# Designing a nanobody against a charged hydrolase surface

How does a protein grip a surface crowded with charges of both signs? Polar groups must give up water to pair with a partner, and a side chain that reaches an opposite charge may also approach a like one. This site, on a hydrolase from the Terrabacteria group, posed that problem with aspartate-rich loops, several arginines and scattered nonpolar patches.

Target sequence: MDGRLPTGLRAVVFDVGETLVDESRMWAELAREAGTTPFALMGMLGALIERDEDHRHVWQRLGASAPAAMPPVSRDDLYPDALDCLRAARAAGFVVGIAGNQPAATAAGLRSLGFGVDFVASSAEWQVSKPSPVFFERVVRASGVRPHEVLYVGDRLDNDVLPARAAGLRAAFLRRGPWGHIHASRPEASAADVWLNSLDELAEQFADTDEDRTSYR

Starting nanobody (VHH): QVQLQESGGGLVQAGGSLTLSCAVSGLNLDLYAMGWFRQAPGKEREFVAAIRGISGRTYYTDSVKGRFTISRDNAKNTVFLQMNSLKPEDTAVYYCAASTSLGGITDGWEEYVAYWGQGTQVTVSS

Computed backbone of the complex, before any changes:
Amino acid sequence: MDGRLPTGLRAVVFDVGETLVDESRMWAELAREAGTTPFALMGMLGALIERDEDHRHVWQRLGASAPAAMPPVSRDDLYPDALDCLRAARAAGFVVGIAGNQPAATAAGLRSLGFGVDFVASSAEWQVSKPSPVFFERVVRASGVRPHEVLYVGDRLDNDVLPARAAGLRAAFLRRGPWGHIHASRPEASAADVWLNSLDELAEQFADTDEDRTSYR
Amino acid sequence: QVQLQESGGGLVQAGGSLTLSCAVSGLNLDLYAMGWFRQAPGKEREFVAAIRGISGRTYYTDSVKGRFTISRDNAKNTVFLQMNSLKPEDTAVYYCAASTSLGGITDGWEEYVAYWGQGTQVTVSS
């Protein structure tokens, strides 16, 4: 784990895909619906990410039809460390949010899973998406604190880290999934405040902060 | 208040050179890819060049490679486009652009541009 949590944080807001949710099952279903294989899809997706191309072009590159909709998220799709990290953030006294580029149905599904977070939001509900500065203004507003008091946690430099920092938030770069692994070698990764290989590493920092917060001064 | 203010446009003979400047305020240039687009009369706006904030990696459309150079001066908070060997086909309004996006720089990046300048006219006479 590189870097320490910035001082003065009051809120932690998590991206969805490849941050809390392992999208492997959903991408495999999309591949089958499109008439291609998960292996071919993942290979092409990685190539697009490496070349800094829009990943939505993957279907055209494969000569396939884009599927109509993302499959719904299920509780079994969560990364093993996701719930423990959310709980650790709550126990440390942070405002905890989930906000990402998602359809409204995904946000509704996440709410119904009962994570006990302070808010869940989607780009579809807000009618604005990352990397727009307005998306991060909405994150700050939903958090009810100042921009520099919000840590945004995500796996992409271009949708999460750089735009969060540009909007005055703090950023944690989670180096997992296809974007996280590919983006980890980019010089732009230096814009993050904290660099993570797992949410367990972040949860450990929250536990340390909780001890500090219980020390009265 | 983010502002991008272009300057340096004007009339120049074919084969000549111009330097465009984009003065930037209200942005941390390390967090943005900066770029130039152009729009000729009756045509759609097209990508010309971009430069990443931290890495300094540059991108160019094929028609300007070897003739145009994008650069930045962090001390002056300014982005430059050096245009050499100008052709009448380079005649356009040139726009400065800013985005935090890394994806689609040469293909669809315009969708992700957060801030635009007002444009500066470049006219190349034959």

Residues are numbered sequentially along each chain, without an antibody numbering scheme. All structures and binding outcomes here were predicted, and none was measured. Each candidate was built from, and compared with, the best design up to that point, called the reference.

## 1. S55→Y and T100→I

In the binder's CDR2, S55 lay against target P187 and hydrogen-bonded to target E188. T100, in CDR3, rested on target L162 and P163. With both replaced, the candidate ranked far lower. The model could not place it reliably, and neither substitution could be blamed individually.

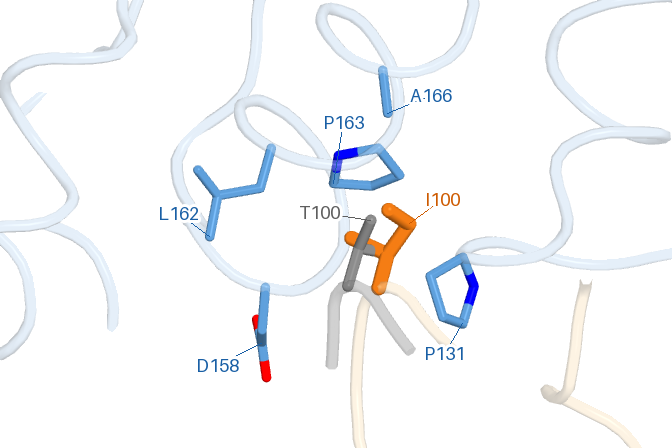
Binder T100→I beside target L162 and P163, with the old side chain gray, the new one orange and target residues blue. The close-ups each come from a single predicted structure, whose polar contacts are dashed; a bond that most other predictions lack is treated as absent in the text.

## 2. S55→Y and R57→H

The same tyrosine was paired with a change at CDR2's R57, which formed a salt bridge with target D52. The predicted loss was large, again with no dependable structure. Tyrosine may be too bulky for the serine's place, although mostly neutral histidine would also be a poor partner for aspartate.

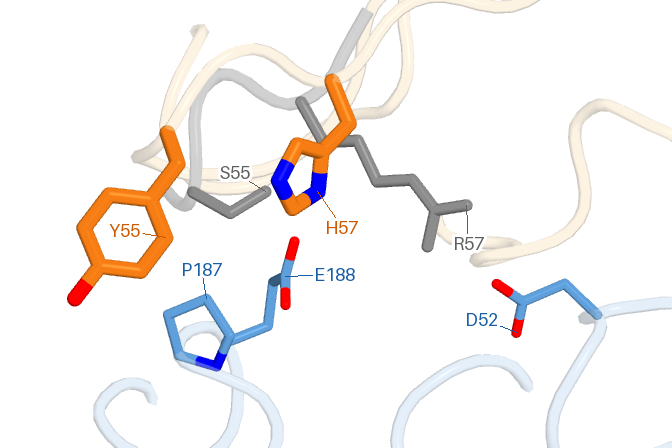
Binder S55→Y and R57→H with target D52, P187 and E188.

## 3. Y112→V

The binder's Y112, in CDR3, hydrogen-bonded to target R56 and leaned on target P131. Valine left the ranking about level, so the starting design remained the reference. The proline contact survived without the hydrogen bond, suggesting that the nonpolar contact mattered more.

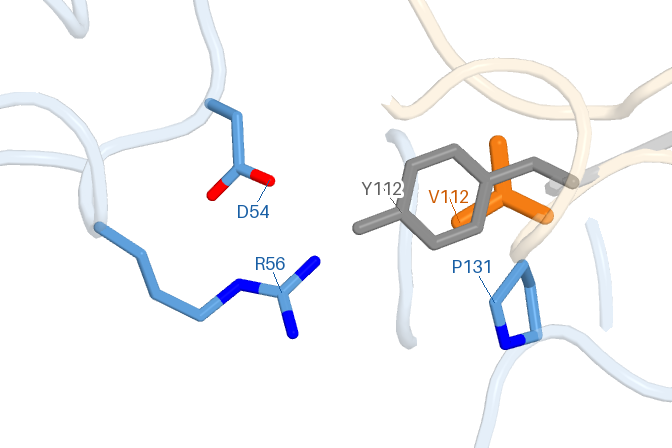
Binder Y112→V with target R56 and P131.

## 4. L31→G and Y112→S

CDR1's L31 packed against target R165 and A166, while Y112 touched target R56 and P131. This candidate was much less likely to bind, by the model, and had no trustworthy pose. Removing nonpolar surface from two separate patches was a plausible cause.

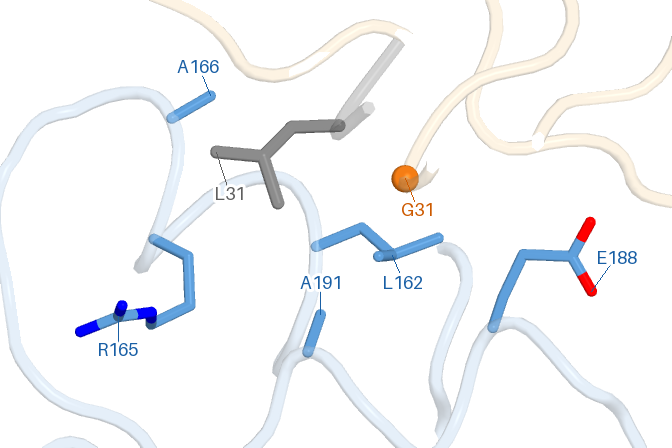
Binder L31→G near target R165 and A166.

## 5. L31→M and G104→S

L31, resting on target R165 and A166, changed together with CDR3's G104, whose backbone hydrogen-bonded to that of target D52. A far weaker binder was expected. M31 touched target A166 and A191 but left R165, and S104 kept the backbone bond. These modest shifts did not explain so large a drop.

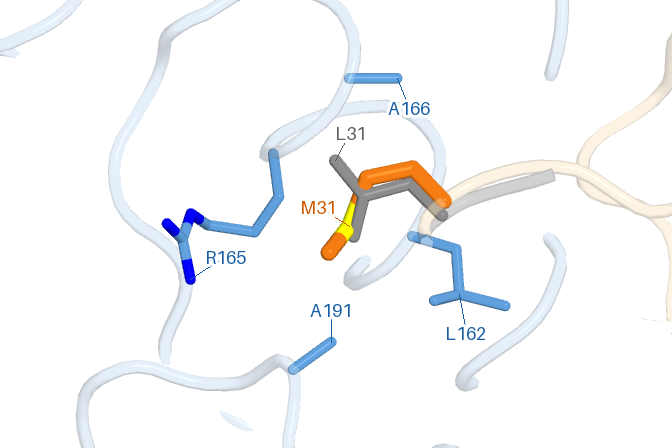
Binder L31→M among target R165, A166 and A191.

## 6. G103→A

G103 in CDR3 only grazed target D52 and D158. Alanine was predicted to improve binding, and this candidate became the reference. The A103 backbone hydrogen-bonded to target D158, although binder L102 lost contact with target L162. Alanine restricts backbone motion, so it may have steadied the loop in a shape suited to that bond.

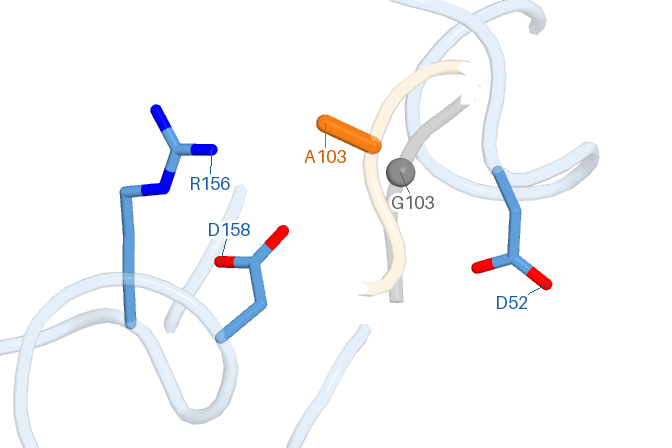
Binder G103→A near target D52 and D158.

## 7. L102→F

In the new reference, CDR3's L102 packed against target D158. Phenylalanine brought no clear predicted change and was not retained. Its ring lay on target D52, which lost its bonds to binder R57 and G104. New hydrogen bonds from binder I54, R57 and T100 to target E188, R51 and D158, respectively, may have compensated.

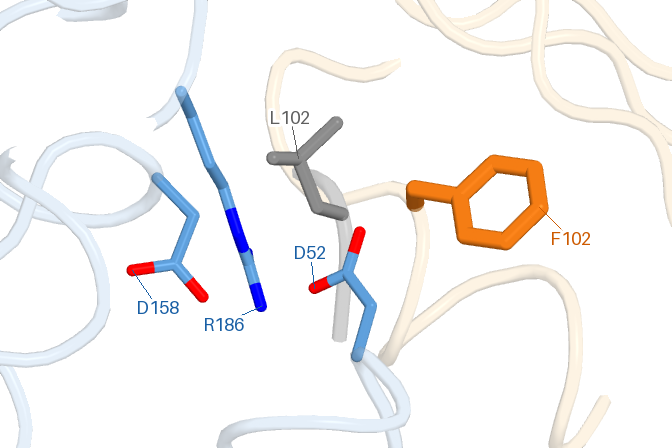
Binder L102→F with target D52 and D158.

## 8. I54→L and L102→F

CDR2's I54 sat against target P187 and E188, and L102 against target D158. Replacing both gave a candidate that ranked alongside the reference, which stayed. L54 kept the packing and added a backbone hydrogen bond to target E188. F102 again met target D52, whose bonds to binder R57 and G104 disappeared. Gains and losses apparently balanced.

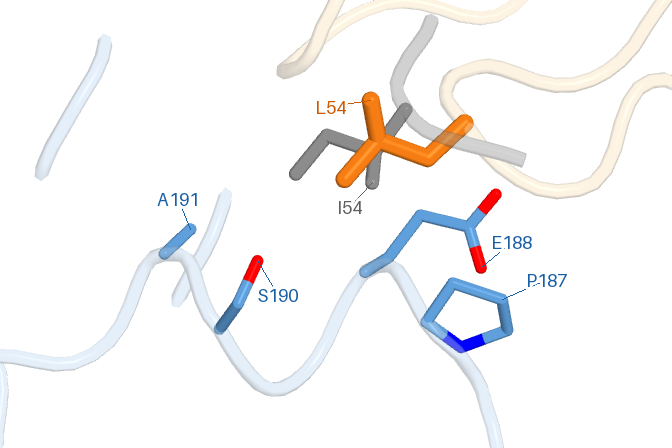
Binder I54→L beside target P187 and E188.

## 9. I54→L

Here the isoleucine on target P187 and E188 was the only residue changed. The candidate ranked lower. Leucine touched the same partners, but binder L102 came away from target D158. Since L54 had been tolerated alongside F102, its cost seemed to depend on how CDR3 was seated.

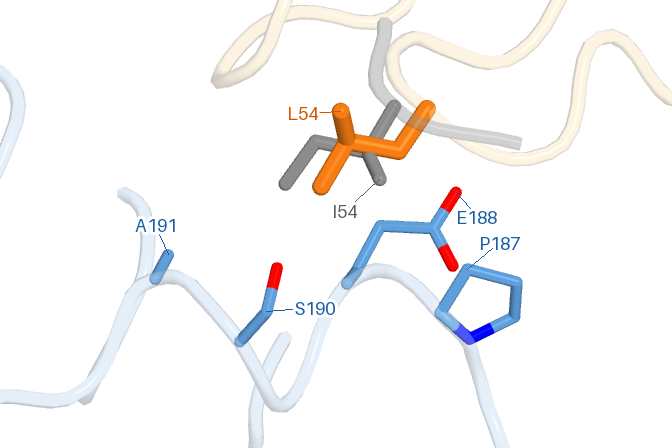
Binder I54→L with target P187, E188 and A191.

## 10. I54→F

An aromatic ring next replaced the same isoleucine over target P187 and E188. It was predicted to impair binding. F54 reached additionally to target L162 and A191, but neighboring binder S55 lost its hydrogen bonding to target E188. The extra packing probably did not repay that polar loss.

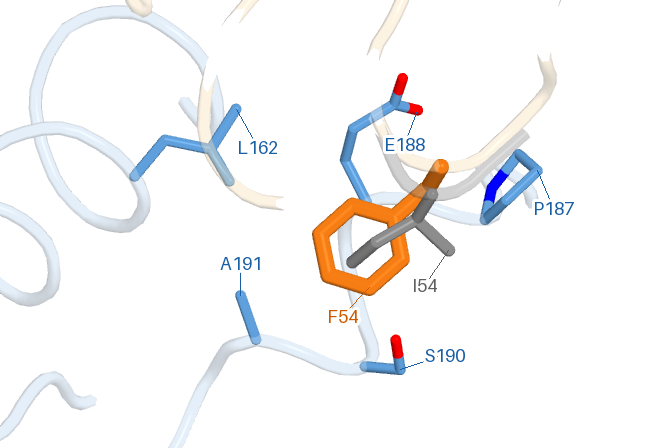
Binder I54→F among target L162, P187, E188 and A191.

## 11. G104→E

Binder G104 met target D52 backbone to backbone. Glutamate produced a large predicted loss. That bond persisted, but the new carboxylate sat near target E53, while target E188 lost its salt bridge to binder R52 and its bond to the S55 backbone. Repulsion probably contributed, and the loop may also have needed glycine's flexibility.

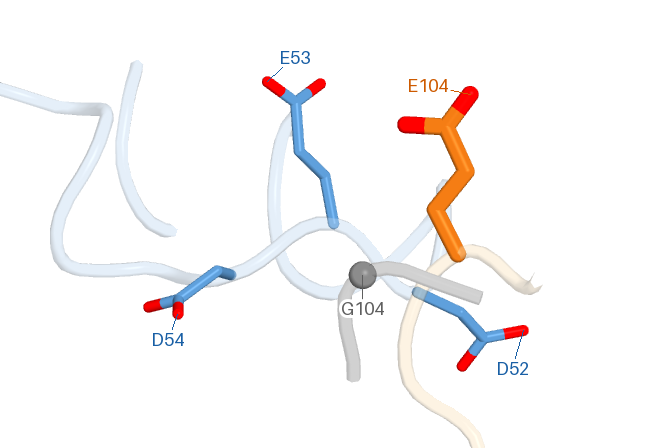
Binder G104→E near target D52, E53 and D54.

## 12. A114→L

A114, late in CDR3, rested on target P133. With leucine there, the design was expected to be a weaker binder. L114 still touched the proline, but binder Y115 no longer did, and binder R57 and L102 left target D52 and D158. Despite added CDR2 contacts with target R186 and E188, the larger side chain seemed to unseat the binder.

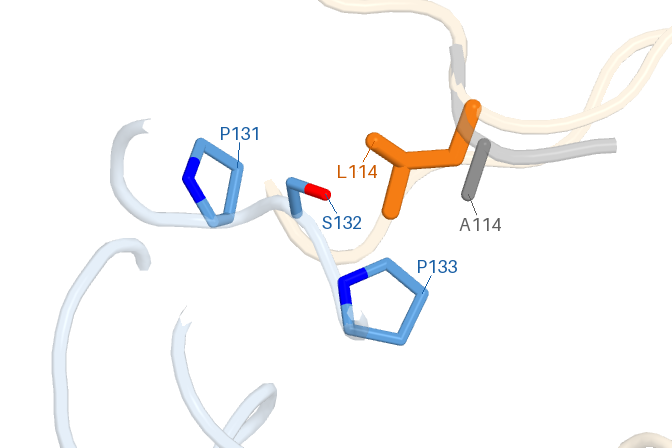
Binder A114→L against target P133.

## 13. S101→R

CDR3's S101 made only glancing contact with target P131 and D158. Arginine gave a predicted gain and joined A103 in the reference. R101 hydrogen-bonded to target N159, while binder L102 gained a backbone bond to target D158 and packing on target L162 and E188. This tighter seating apparently outweighed the nearby positive charges of target R56 and R156, and hydrogen bonds lost by binder S55 and Y112.

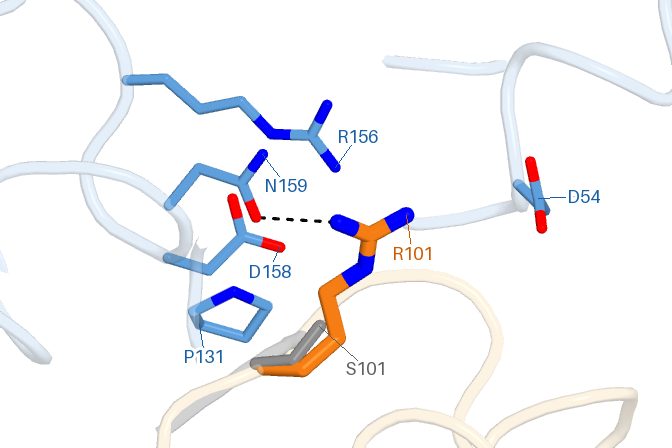
Binder S101→R among target D54, R156, D158 and N159.

## 14. Y112→W

Binder Y112 still contacted target R56 and P131. With tryptophan, predicted binding was essentially unchanged, and the reference stood. Like valine, W112 kept the proline contact and gave up the hydrogen bond, suggesting that this position accepted nonpolar groups of quite different sizes.

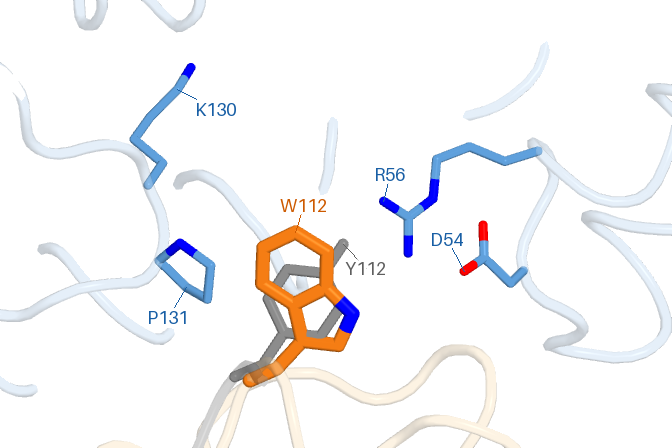
Binder Y112→W with target R56 and P131.

## 15. G104→R and E111→D

In CDR3, G104 was bonded to the backbone of target D52, and E111 formed a salt bridge with target R56. The double substitution ranked far below the reference. R104 paired with target E53 but lost the backbone bond and approached target R51 and R61. The shorter D111 held no lasting contact. Either change could have been responsible, though serine, glutamate and arginine at 104 had now all accompanied large predicted losses.

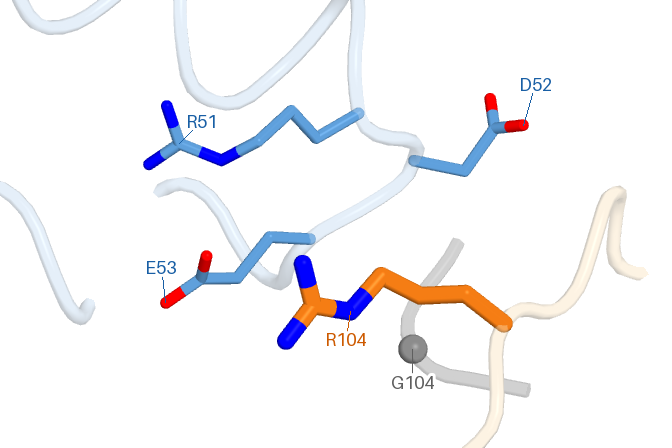
Binder G104→R near target R51, D52 and E53, with the old binder overlaid on the new pose.

## 16. Y112→Q

Glutamine replaced the binder tyrosine that touched target R56 and P131. By the model, binding became much less likely. Q112 scarcely reached the proline, and the backbones of binder L102 and A103 lost their bonds to target D158, although binder S55 and Y59 gained hydrogen bonds. Nonpolar packing at 112 probably helped hold the rest of CDR3 in place.

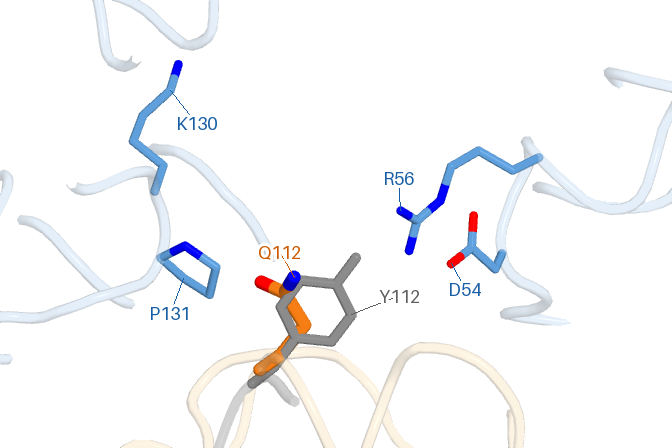
Binder Y112→Q near target R56 and P131.

## 17. L102→F and Y112→F

Binder L102 packed on target D158, L162 and E188, with a backbone bond to D158, while Y112 contacted target R56 and P131. The candidate was expected to be a stronger binder and became the reference. F102 kept the leucine's contacts and added target D52, L157 and H183. F112 retained only the proline contact, and binder R101 gained a salt bridge with target D54. The ring at 102 may have fitted better with R101 present, but neither substitution was tested alone in this background.

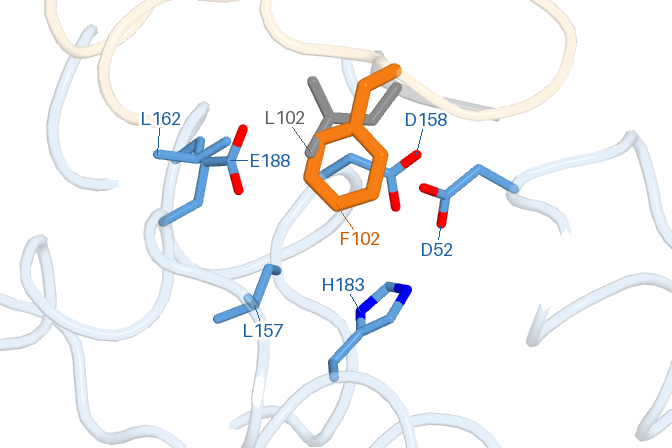
Binder L102→F among target D52, L157, D158, L162, H183 and E188.

## What the target wants from a binder

The best design carried S101→R, L102→F, G103→A and Y112→F, all in CDR3. It ranked far above the start, with a confidently predicted interface.

Final sequence: QVQLQESGGGLVQAGGSLTLSCAVSGLNLDLYAMGWFRQAPGKEREFVAAIRGISGRTYYTDSVKGRFTISRDNAKNTVFLQMNSLKPEDTAVYYCAASTRFAGITDGWEEFVAYWGQGTQVTVSS

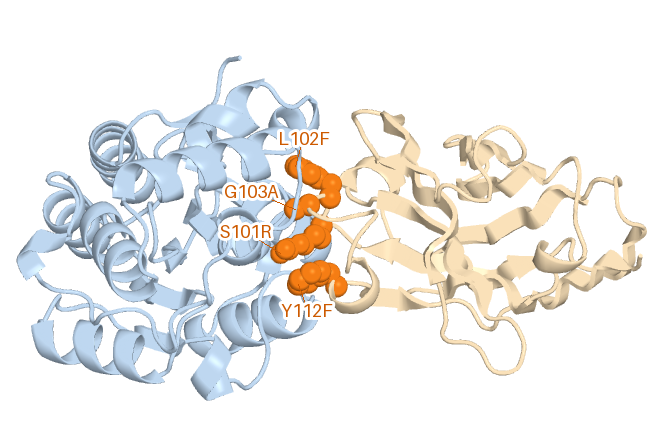
The final complex, with the target pale blue, the binder pale orange and the side chains changed from the start as orange spheres.

The predictions favored a well-seated CDR3: arginine at 101 near target D54, alanine at 103 with its backbone bonded to target D158, and glycine at 104 against target D52. Position 102 accepted leucine or phenylalanine, the ring belonging to the best combination. Position 112 needed a nonpolar face on target P131, and small A114 left room for Y115 on target P133.

Around this loop, the favored design kept L31 and Y32 on target A166, T100 on target L162 and P163, and I54 and S55 on target P187 and E188. Its salt bridges joined binder R52 to target D52 and E188, binder R57 to target D52, and binder E111 to target R56.

The predictions argued against glutamine at 112, leucine at 114, glutamate at 104, and phenylalanine or leucine as a lone change at 54. Tyrosine at 55 and other side chains at 104 also looked unfavorable, though they appeared only in paired substitutions. Added bulk was favored only where the neighboring contacts largely survived it.